# Editing a nanobody against a bacterial GxxExxY protein

The target is a bacterial GxxExxY protein.

Target sequence: MDGMNLETATETIIGIGYAVMNEVGCGLREKAYENAMVREFQLRSIPYDQQKAYPVYYKDTQVDLLIPDLVVFDKVVIDTKTIKFISDRELAEMLTYLKVTKLPAGLILNFGNPKVEVKRIHPLR

Starting nanobody, numbered sequentially along its chain: QWQLVESGGGLVQAGGSLRLSCTASGFTIEDNFVGWYRQTAGNEREWVAFITTVDRTNYADSVKGRFTISRDNAKNTVYLQMNSLKPEDTAVYYCAAAKGVRRAGDEGSWKYWGQGTPVTVSS

Co-folded model of the target and the binder:
Amino acid sequence: MDGMNLETATETIIGIGYAVMNEVGCGLREKAYENAMVREFQLRSIPYDQQKAYPVYYKDTQVDLLIPDLVVFDKVVIDTKTIKFISDRELAEMLTYLKVTKLPAGLILNFGNPKVEVKRIHPLR
Amino acid sequence: QWQLVESGGGLVQAGGSLRLSCTASGFTIEDNFVGWYRQTAGNEREWVAFITTVDRTNYADSVKGRFTISRDNAKNTVYLQMNSLKPEDTAVYYCAAAKGVRRAGDEGSWKYWGQGTPVTVSS
């Protein structure tokens, strides 16, 4: 499970995003694309967590729970969107996810247009 | 047009059990995150438990191991089984739902709210 490097993991997930769009097309709700990716993960035996909650601490006090759509290969946080374009708002939100989860990479996949828009995000530092 | 209705609250002795129900009408519980909050007099609501659209369950530390959340999509209902009840569990329990929840501890993340069902745990 730990043999796949981060670059290969992200490329695999992006490829699945394109495969989902090619198969089902634009115009569905966000959850449909999320579930389609999950089905592809299942068919390929790719490890994933869907809607897993991560506690947010301020020092020793839990102040929130964050729930990313997907964490794949135990390494990459995935956000599926159906918006016009990925803006700084989505990027900032992903940076928070990466800080809280302590995972090394994030992907925002936007299925809102006929071409899938992809942003790769790495933690600050 | 939509509604969440809690039931199952009441008076119980410490160490006892209650099962709360939250039934939705006007929307499908299967497509929603559903959670339970509680509120004691003079305090803000605190989240207790929630279940995601893929049946992942999450619990506040104060109830972990004693409370169980579950979903029956055929009855459009979510349950909170509360065991080993303590006087500190005395509160009004509220059911809440939303299609997507990114920050479960934030009351603003939840779109639909029930009216609440009171639970009293006596010593």

All structures and binding outcomes here are computed predictions, not measurements.

## Trial 1: R56Q

The binder's R56, in CDR2, forms a salt bridge with target D49, hydrogen-bonds to the backbone of target Q50 and rests against target K52. The R56Q variant's engagement with the target is predicted to fade sharply.

The variant cannot be placed reliably on the target, so its contacts are unknown. Glutamine can still donate hydrogen bonds, but it is shorter and neutral, which suggests that reach or positive charge matters here. R56 stays.

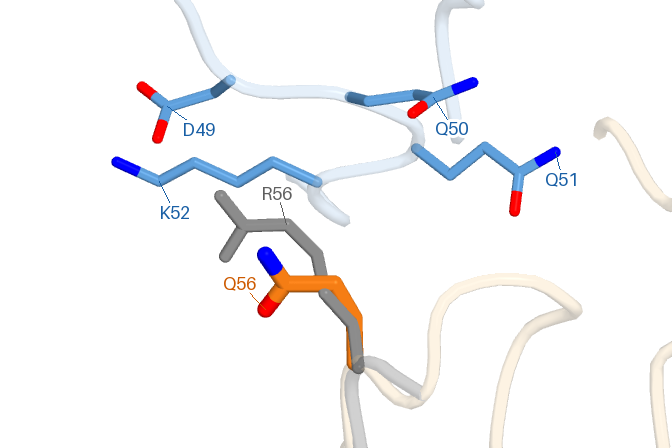
R56Q, with the old side chain in gray, the new one in orange, and target D49, Q50, Q51 and K52 in blue. Throughout, dashed lines are the polar contacts of just the one model drawn; the discussion ignores those that don't recur across predictions.

## Trial 2: V54F

V54, also in the binder's CDR2, sits against target Q50 and Q51. With V54F, the binder is expected to bind far less tightly.

No dependable bound arrangement emerges. A phenyl ring needs much more room than valine and may push this loop away from the target. V54 is kept.

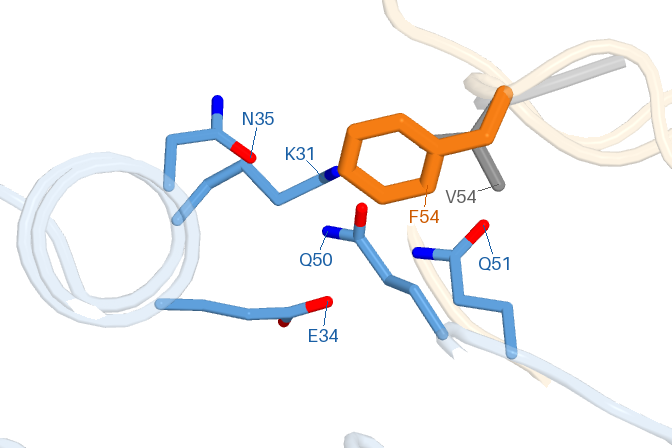
V54F, laid onto the earlier design's pose, with target K31, E34, N35, Q50 and Q51.

## Trial 3: D55G

The binder's D55 lies between those CDR2 positions but makes no lasting contact with the target. On this prediction, D55G would make binding little different.

Glycine makes no lasting contact either, and the loop appears to tolerate losing the acidic side chain. With nothing gained, D55 remains.

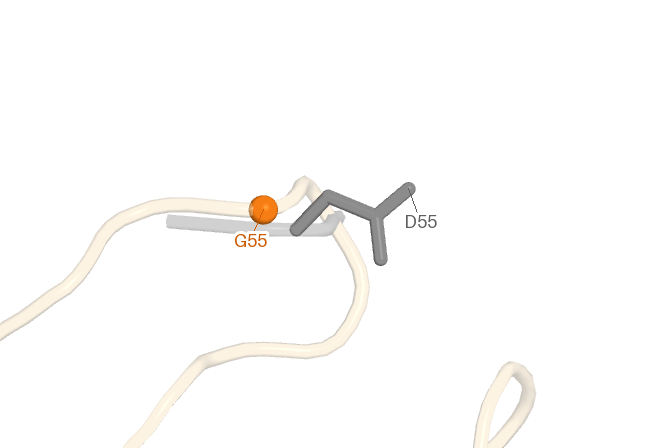
D55G, with no target residue close enough to be drawn.

## Trial 4: R56Y

This edit puts tyrosine in place of the binder's R56, which contacts target D49, Q50 and K52. Set against the best design so far, the R56Y variant is predicted to be a much weaker binder.

Its position on the target is too uncertain to read contacts from. Tyrosine is large and can hydrogen-bond, yet it fares like glutamine. Both are neutral, which points to the lost charge as a possible cause. The edit is dropped.

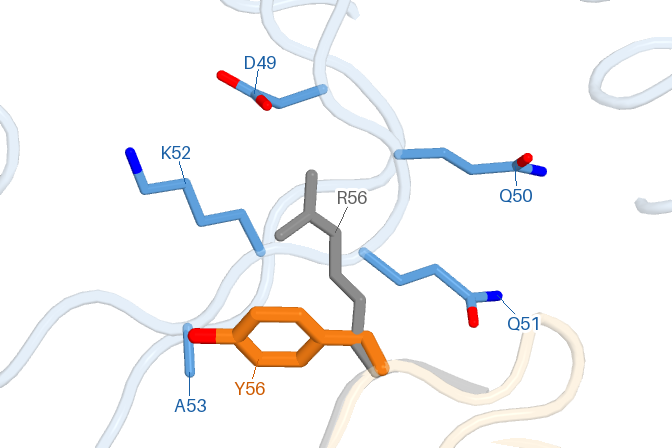
R56Y, laid onto the earlier design's pose, with target D49, Q50, Q51, K52 and A53.

## Trial 5: I29V

I29, in the binder's CDR1, has no consistent partner on the target. As modelled, I29V leaves the binder about equally potent at binding.

Valine also stays out of the interface. Trimming one carbon while keeping a branched, hydrophobic side chain probably changes little in the loop. I29 is retained.

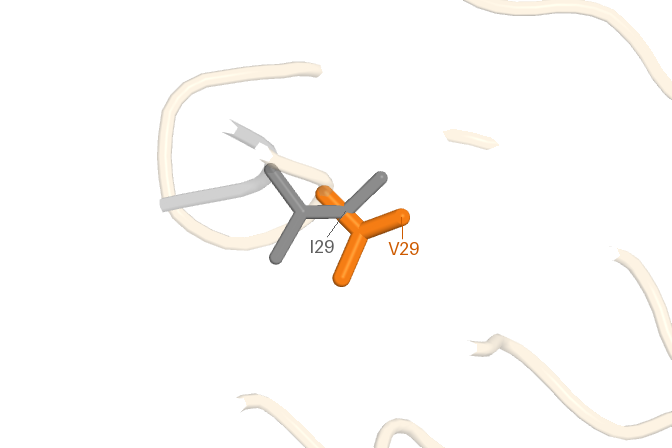
I29V, with no target residue near enough to appear.

## Trial 6: F33M

The ring of F33, in the binder's CDR1, lies against target Q51 and I67. The F33M variant's predicted engagement with the target falls steeply.

The complex is too uncertain to show what methionine touches. Methionine is hydrophobic too, but its flexible chain may be a poor substitute for a flat, rigid ring. F33 stays.

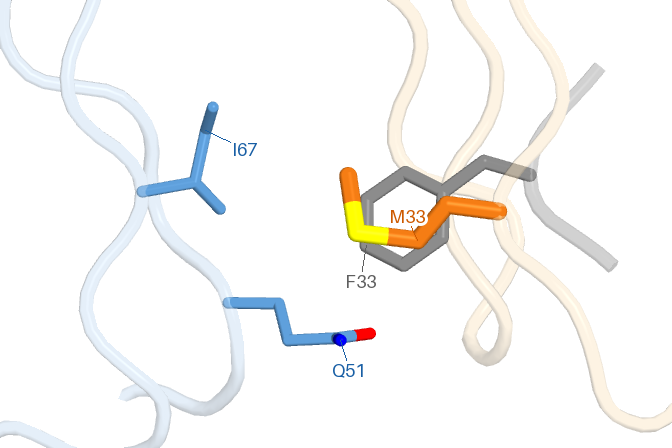
F33M beside target Q51 and I67.

## Trial 7: A104W

A104, in the binder's CDR3, nestles against target L65, and their backbones share a hydrogen bond. With A104W, the binder is expected to bind much less tightly.

No trustworthy placement is found. Backbone pairing holds two chains close together, so tryptophan's bulky rings plausibly cannot fit where alanine's methyl group does. A104 is kept.

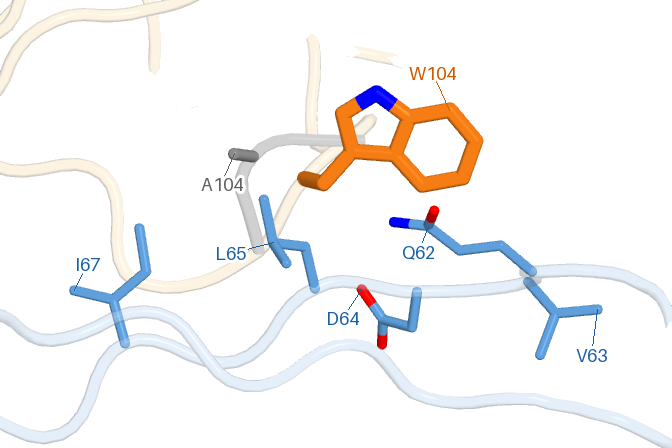
A104W with target Q62, V63, D64, L65 and I67.

## Trial 8: N58H

N58, in the binder's CDR2, only grazes target A53. On this prediction, N58H would make binding far weaker.

The variant has no well-defined binding position, and the faint original contact does not explain so large a loss. A residue that touches little is not necessarily free to change. N58 remains.

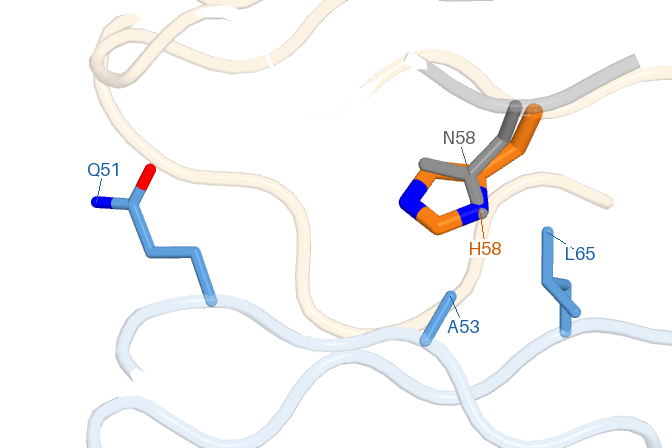
N58H with target Q51, A53 and L65.

## Trial 9: R103H

R103, in the binder's CDR3, forms a salt bridge with target D64 and leans on target L66. Compared with the best design so far, the R103H variant is computed to be a roughly equivalent binder.

Histidine hydrogen-bonds to target D64 and still lies against L66. Keeping both partners seems sufficient, even without the salt bridge. The starting sequence remains the best design so far.

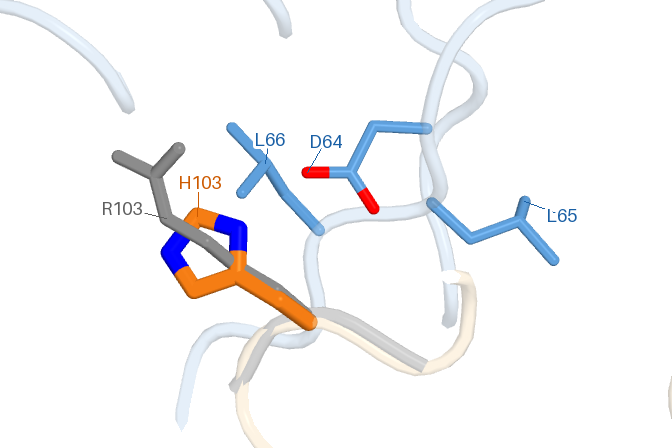
R103H alongside target D64, L65 and L66.

## Trial 10: G100R

G100, in the binder's CDR3, has no side chain and no persistent contact with the target. As modelled, G100R renders the binder more potent at binding.

The arginine lies against target D69, forms a salt bridge with it and hydrogen-bonds to the backbone of target I67. Its length and positive charge likely let it reach an acidic patch that the binder's R102 already engages through target D69 and D79. G100R is carried forward.

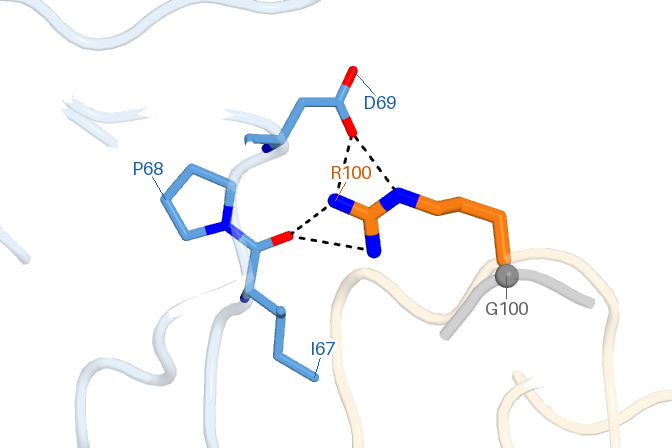
G100R with target I67, P68 and D69.

## Trial 11: V101N

In the design carrying G100R, the neighbouring CDR3 residue V101 lightly brushes target I67. The V101N variant's engagement with the target is predicted to fade.

Asparagine touches target I67 just as lightly, but the binder's R100 loses its hydrogen bond to that residue's backbone. Branched, hydrophobic valine may help hold the loop in a shape that positions R100. V101 stays.

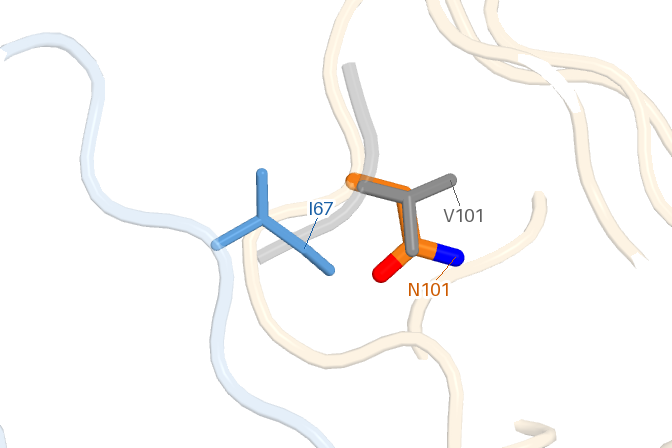
V101N next to target I67.

## Trial 12: R56K

Lysine now replaces the binder's R56, which still pairs with target D49, bonds to the Q50 backbone and touches K52. With R56K, the binder is expected to bind about as tightly.

Lysine keeps only the hydrogen bond to target Q50, and the binder's A104 loses its packing against target L65. The salt bridge therefore looks dispensable. Since glutamine and tyrosine fare so poorly in the starting design, a long, positively charged side chain may be what counts. The best design so far keeps R56.

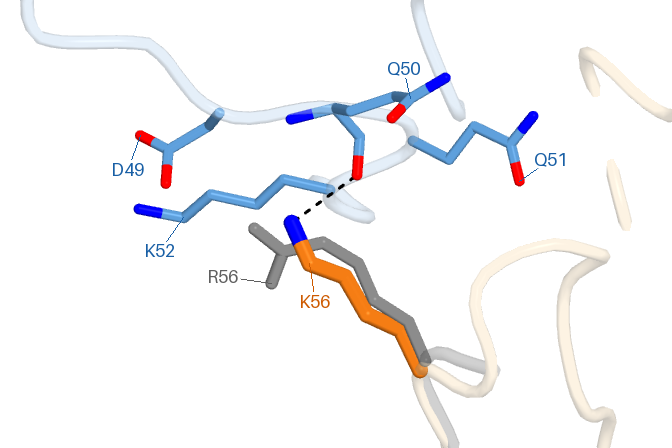
R56K with target D49, Q50, Q51 and K52.

## Trial 13: G105F

G105, in the binder's CDR3, meets the target through a hydrogen bond from its backbone to target D64. On this prediction, G105F would make binding stronger.

Phenylalanine preserves that bond and lies along the target strand formed by Q62, V63, D64 and L65. The gain probably comes from covering surface that glycine leaves exposed. G105F joins G100R in the best design so far.

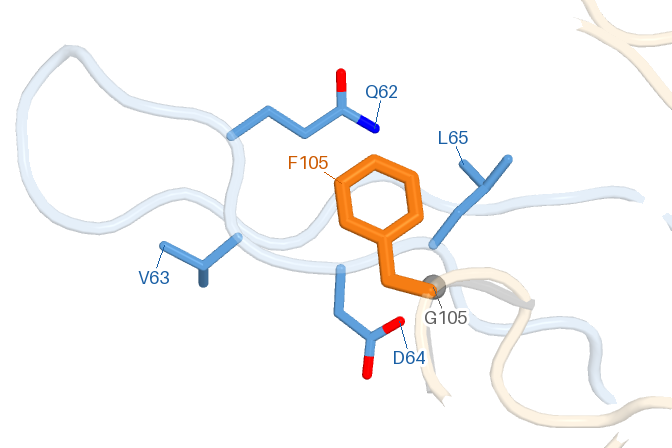
G105F with target Q62, V63, D64 and L65.

## Trial 14: F105V

The binder's new F105 spans target Q62 through L65, with its backbone bonded to D64. Set against the best design so far, the F105V variant is predicted to be a weaker binder.

Valine touches only target D64, and the hydrogen bond disappears. Hydrophobic character alone seems insufficient without the ring's reach along the strand. F105 is retained.

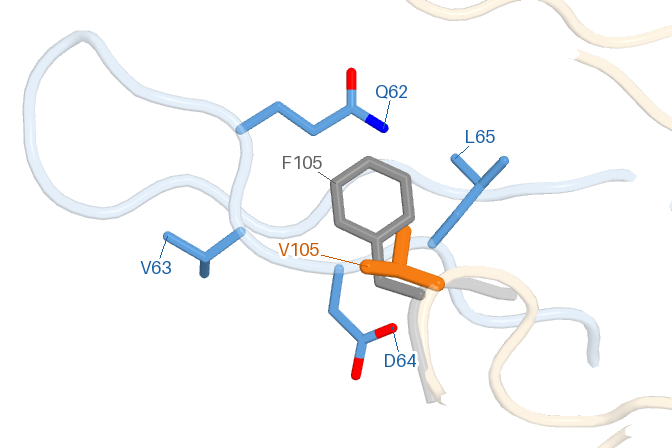
F105V with target Q62, V63, D64 and L65.

## Trial 15: F33V

This edit swaps the binder's F33, still resting on target Q51 and I67, for a smaller hydrophobic residue. In the prediction, F33V renders the binder far less potent at binding.

Valine only skims target Q51. The binder's T52 loses its hydrogen bond to that glutamine, and V54 loses contact with it too. New contacts from binder R100 to target E30 and binder V101 to target I67 do not compensate. The ring likely helps seat CDR2 around target Q51, and F33 stays.

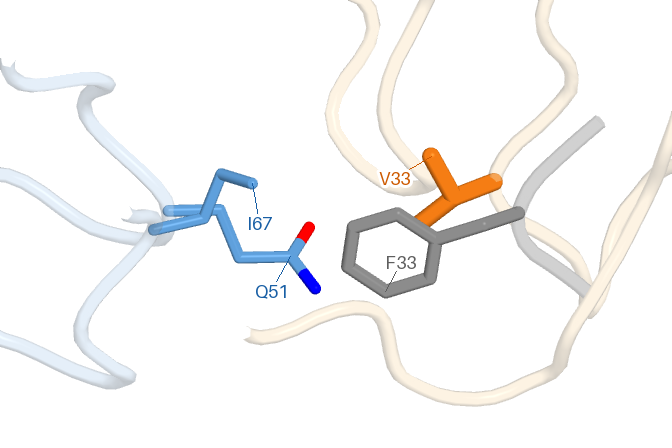
F33V beside target Q51 and I67.

## Trial 16: F33T

Threonine, shaped like valine but polar, now replaces the binder's F33 opposite target Q51 and I67. The F33T variant's engagement with the target is expected to weaken.

Threonine scarcely reaches target Q51, and the binder's T52 and T53 lose their hydrogen bonds to it. Binder R100 gains a bond to the backbone of target T80, and binder V101 settles against target I67. The missing ring again seems to unsettle CDR2, though the contacts do not explain why threonine costs less than valine. The edit is dropped.

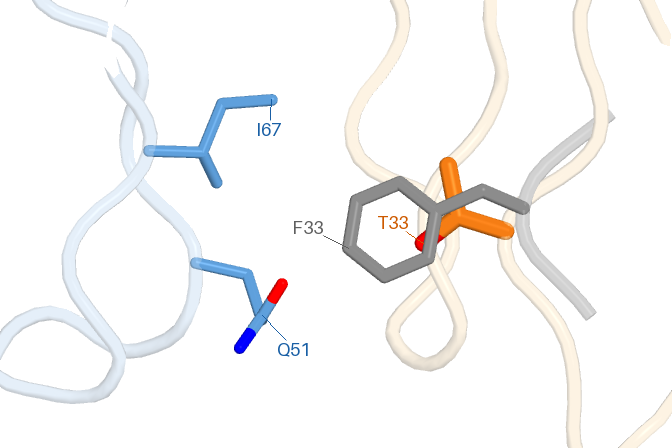
F33T beside target Q51 and I67.

## Trial 17: V101N

V101N returns, now with F105 present and the binder's V101 still only brushing target I67. With this edit, the binder is expected to bind less tightly.

Asparagine keeps that faint contact. Hydrogen bonds appear between binder D61 and target Y57, and between binder R102 and the backbone of target T80. However, binder F33 loses contact with target I67, and the backbone of binder F105 loses its bond to target D64. As in trial 11, the losses fall elsewhere, suggesting that valine supports the loop's shape. V101 is kept.

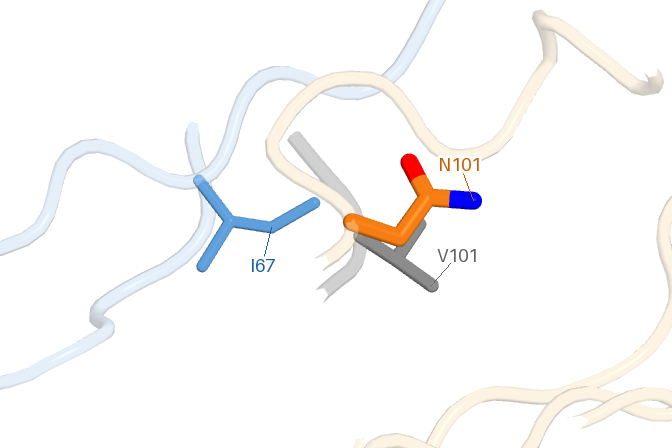
V101N with target I67.

## The final design

The best design overall is the one from trial 13, carrying G100R and G105F. It is predicted to bind far better than the starting nanobody, with moderate confidence in the modelled interface.

Final sequence: QWQLVESGGGLVQAGGSLRLSCTASGFTIEDNFVGWYRQTAGNEREWVAFITTVDRTNYADSVKGRFTISRDNAKNTVYLQMNSLKPEDTAVYYCAAAKRVRRAFDEGSWKYWGQGTPVTVSS

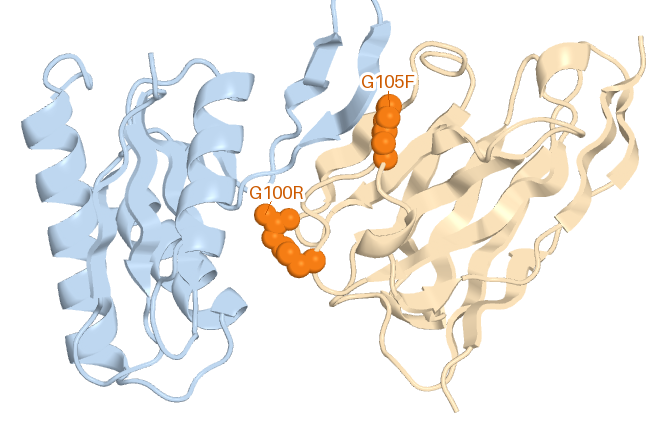
The whole final complex, with the target in pale blue, the binder in pale orange, and the side chains introduced by G100R and G105F as orange spheres.

## What this target wants from a binder

The predictions favor a CDR3 that runs along target Q62 to D69, with binder R102 and A104 pairing backbone to backbone with target I67 and L65. Arginines suit the acidic patch nearby: binder R100 pairs with target D69, and binder R102, never edited, with target E30, D69 and D79. Along the target strand, the favored binder has a small side chain at 104 and a broad aromatic one at 105.

Around target Q51, the predictions favor an aromatic ring at binder position 33, hydrogen bonds from binder T52 and T53, a compact residue at 54 and a long, positive one at 56. The binder's W47 and F50, also unedited, add hydrophobic contact with target L65.

The binder edits I29V, D55G, R56K and R103H appear tolerated but bring no gain. The predictions argue against bulky rings at binder positions 54 and 104, neutral residues at 56, and removing the ring at 33 or 105. They also favor keeping the binder's N58 and V101, where the tested replacements are costly even though the original side chains hardly meet the target.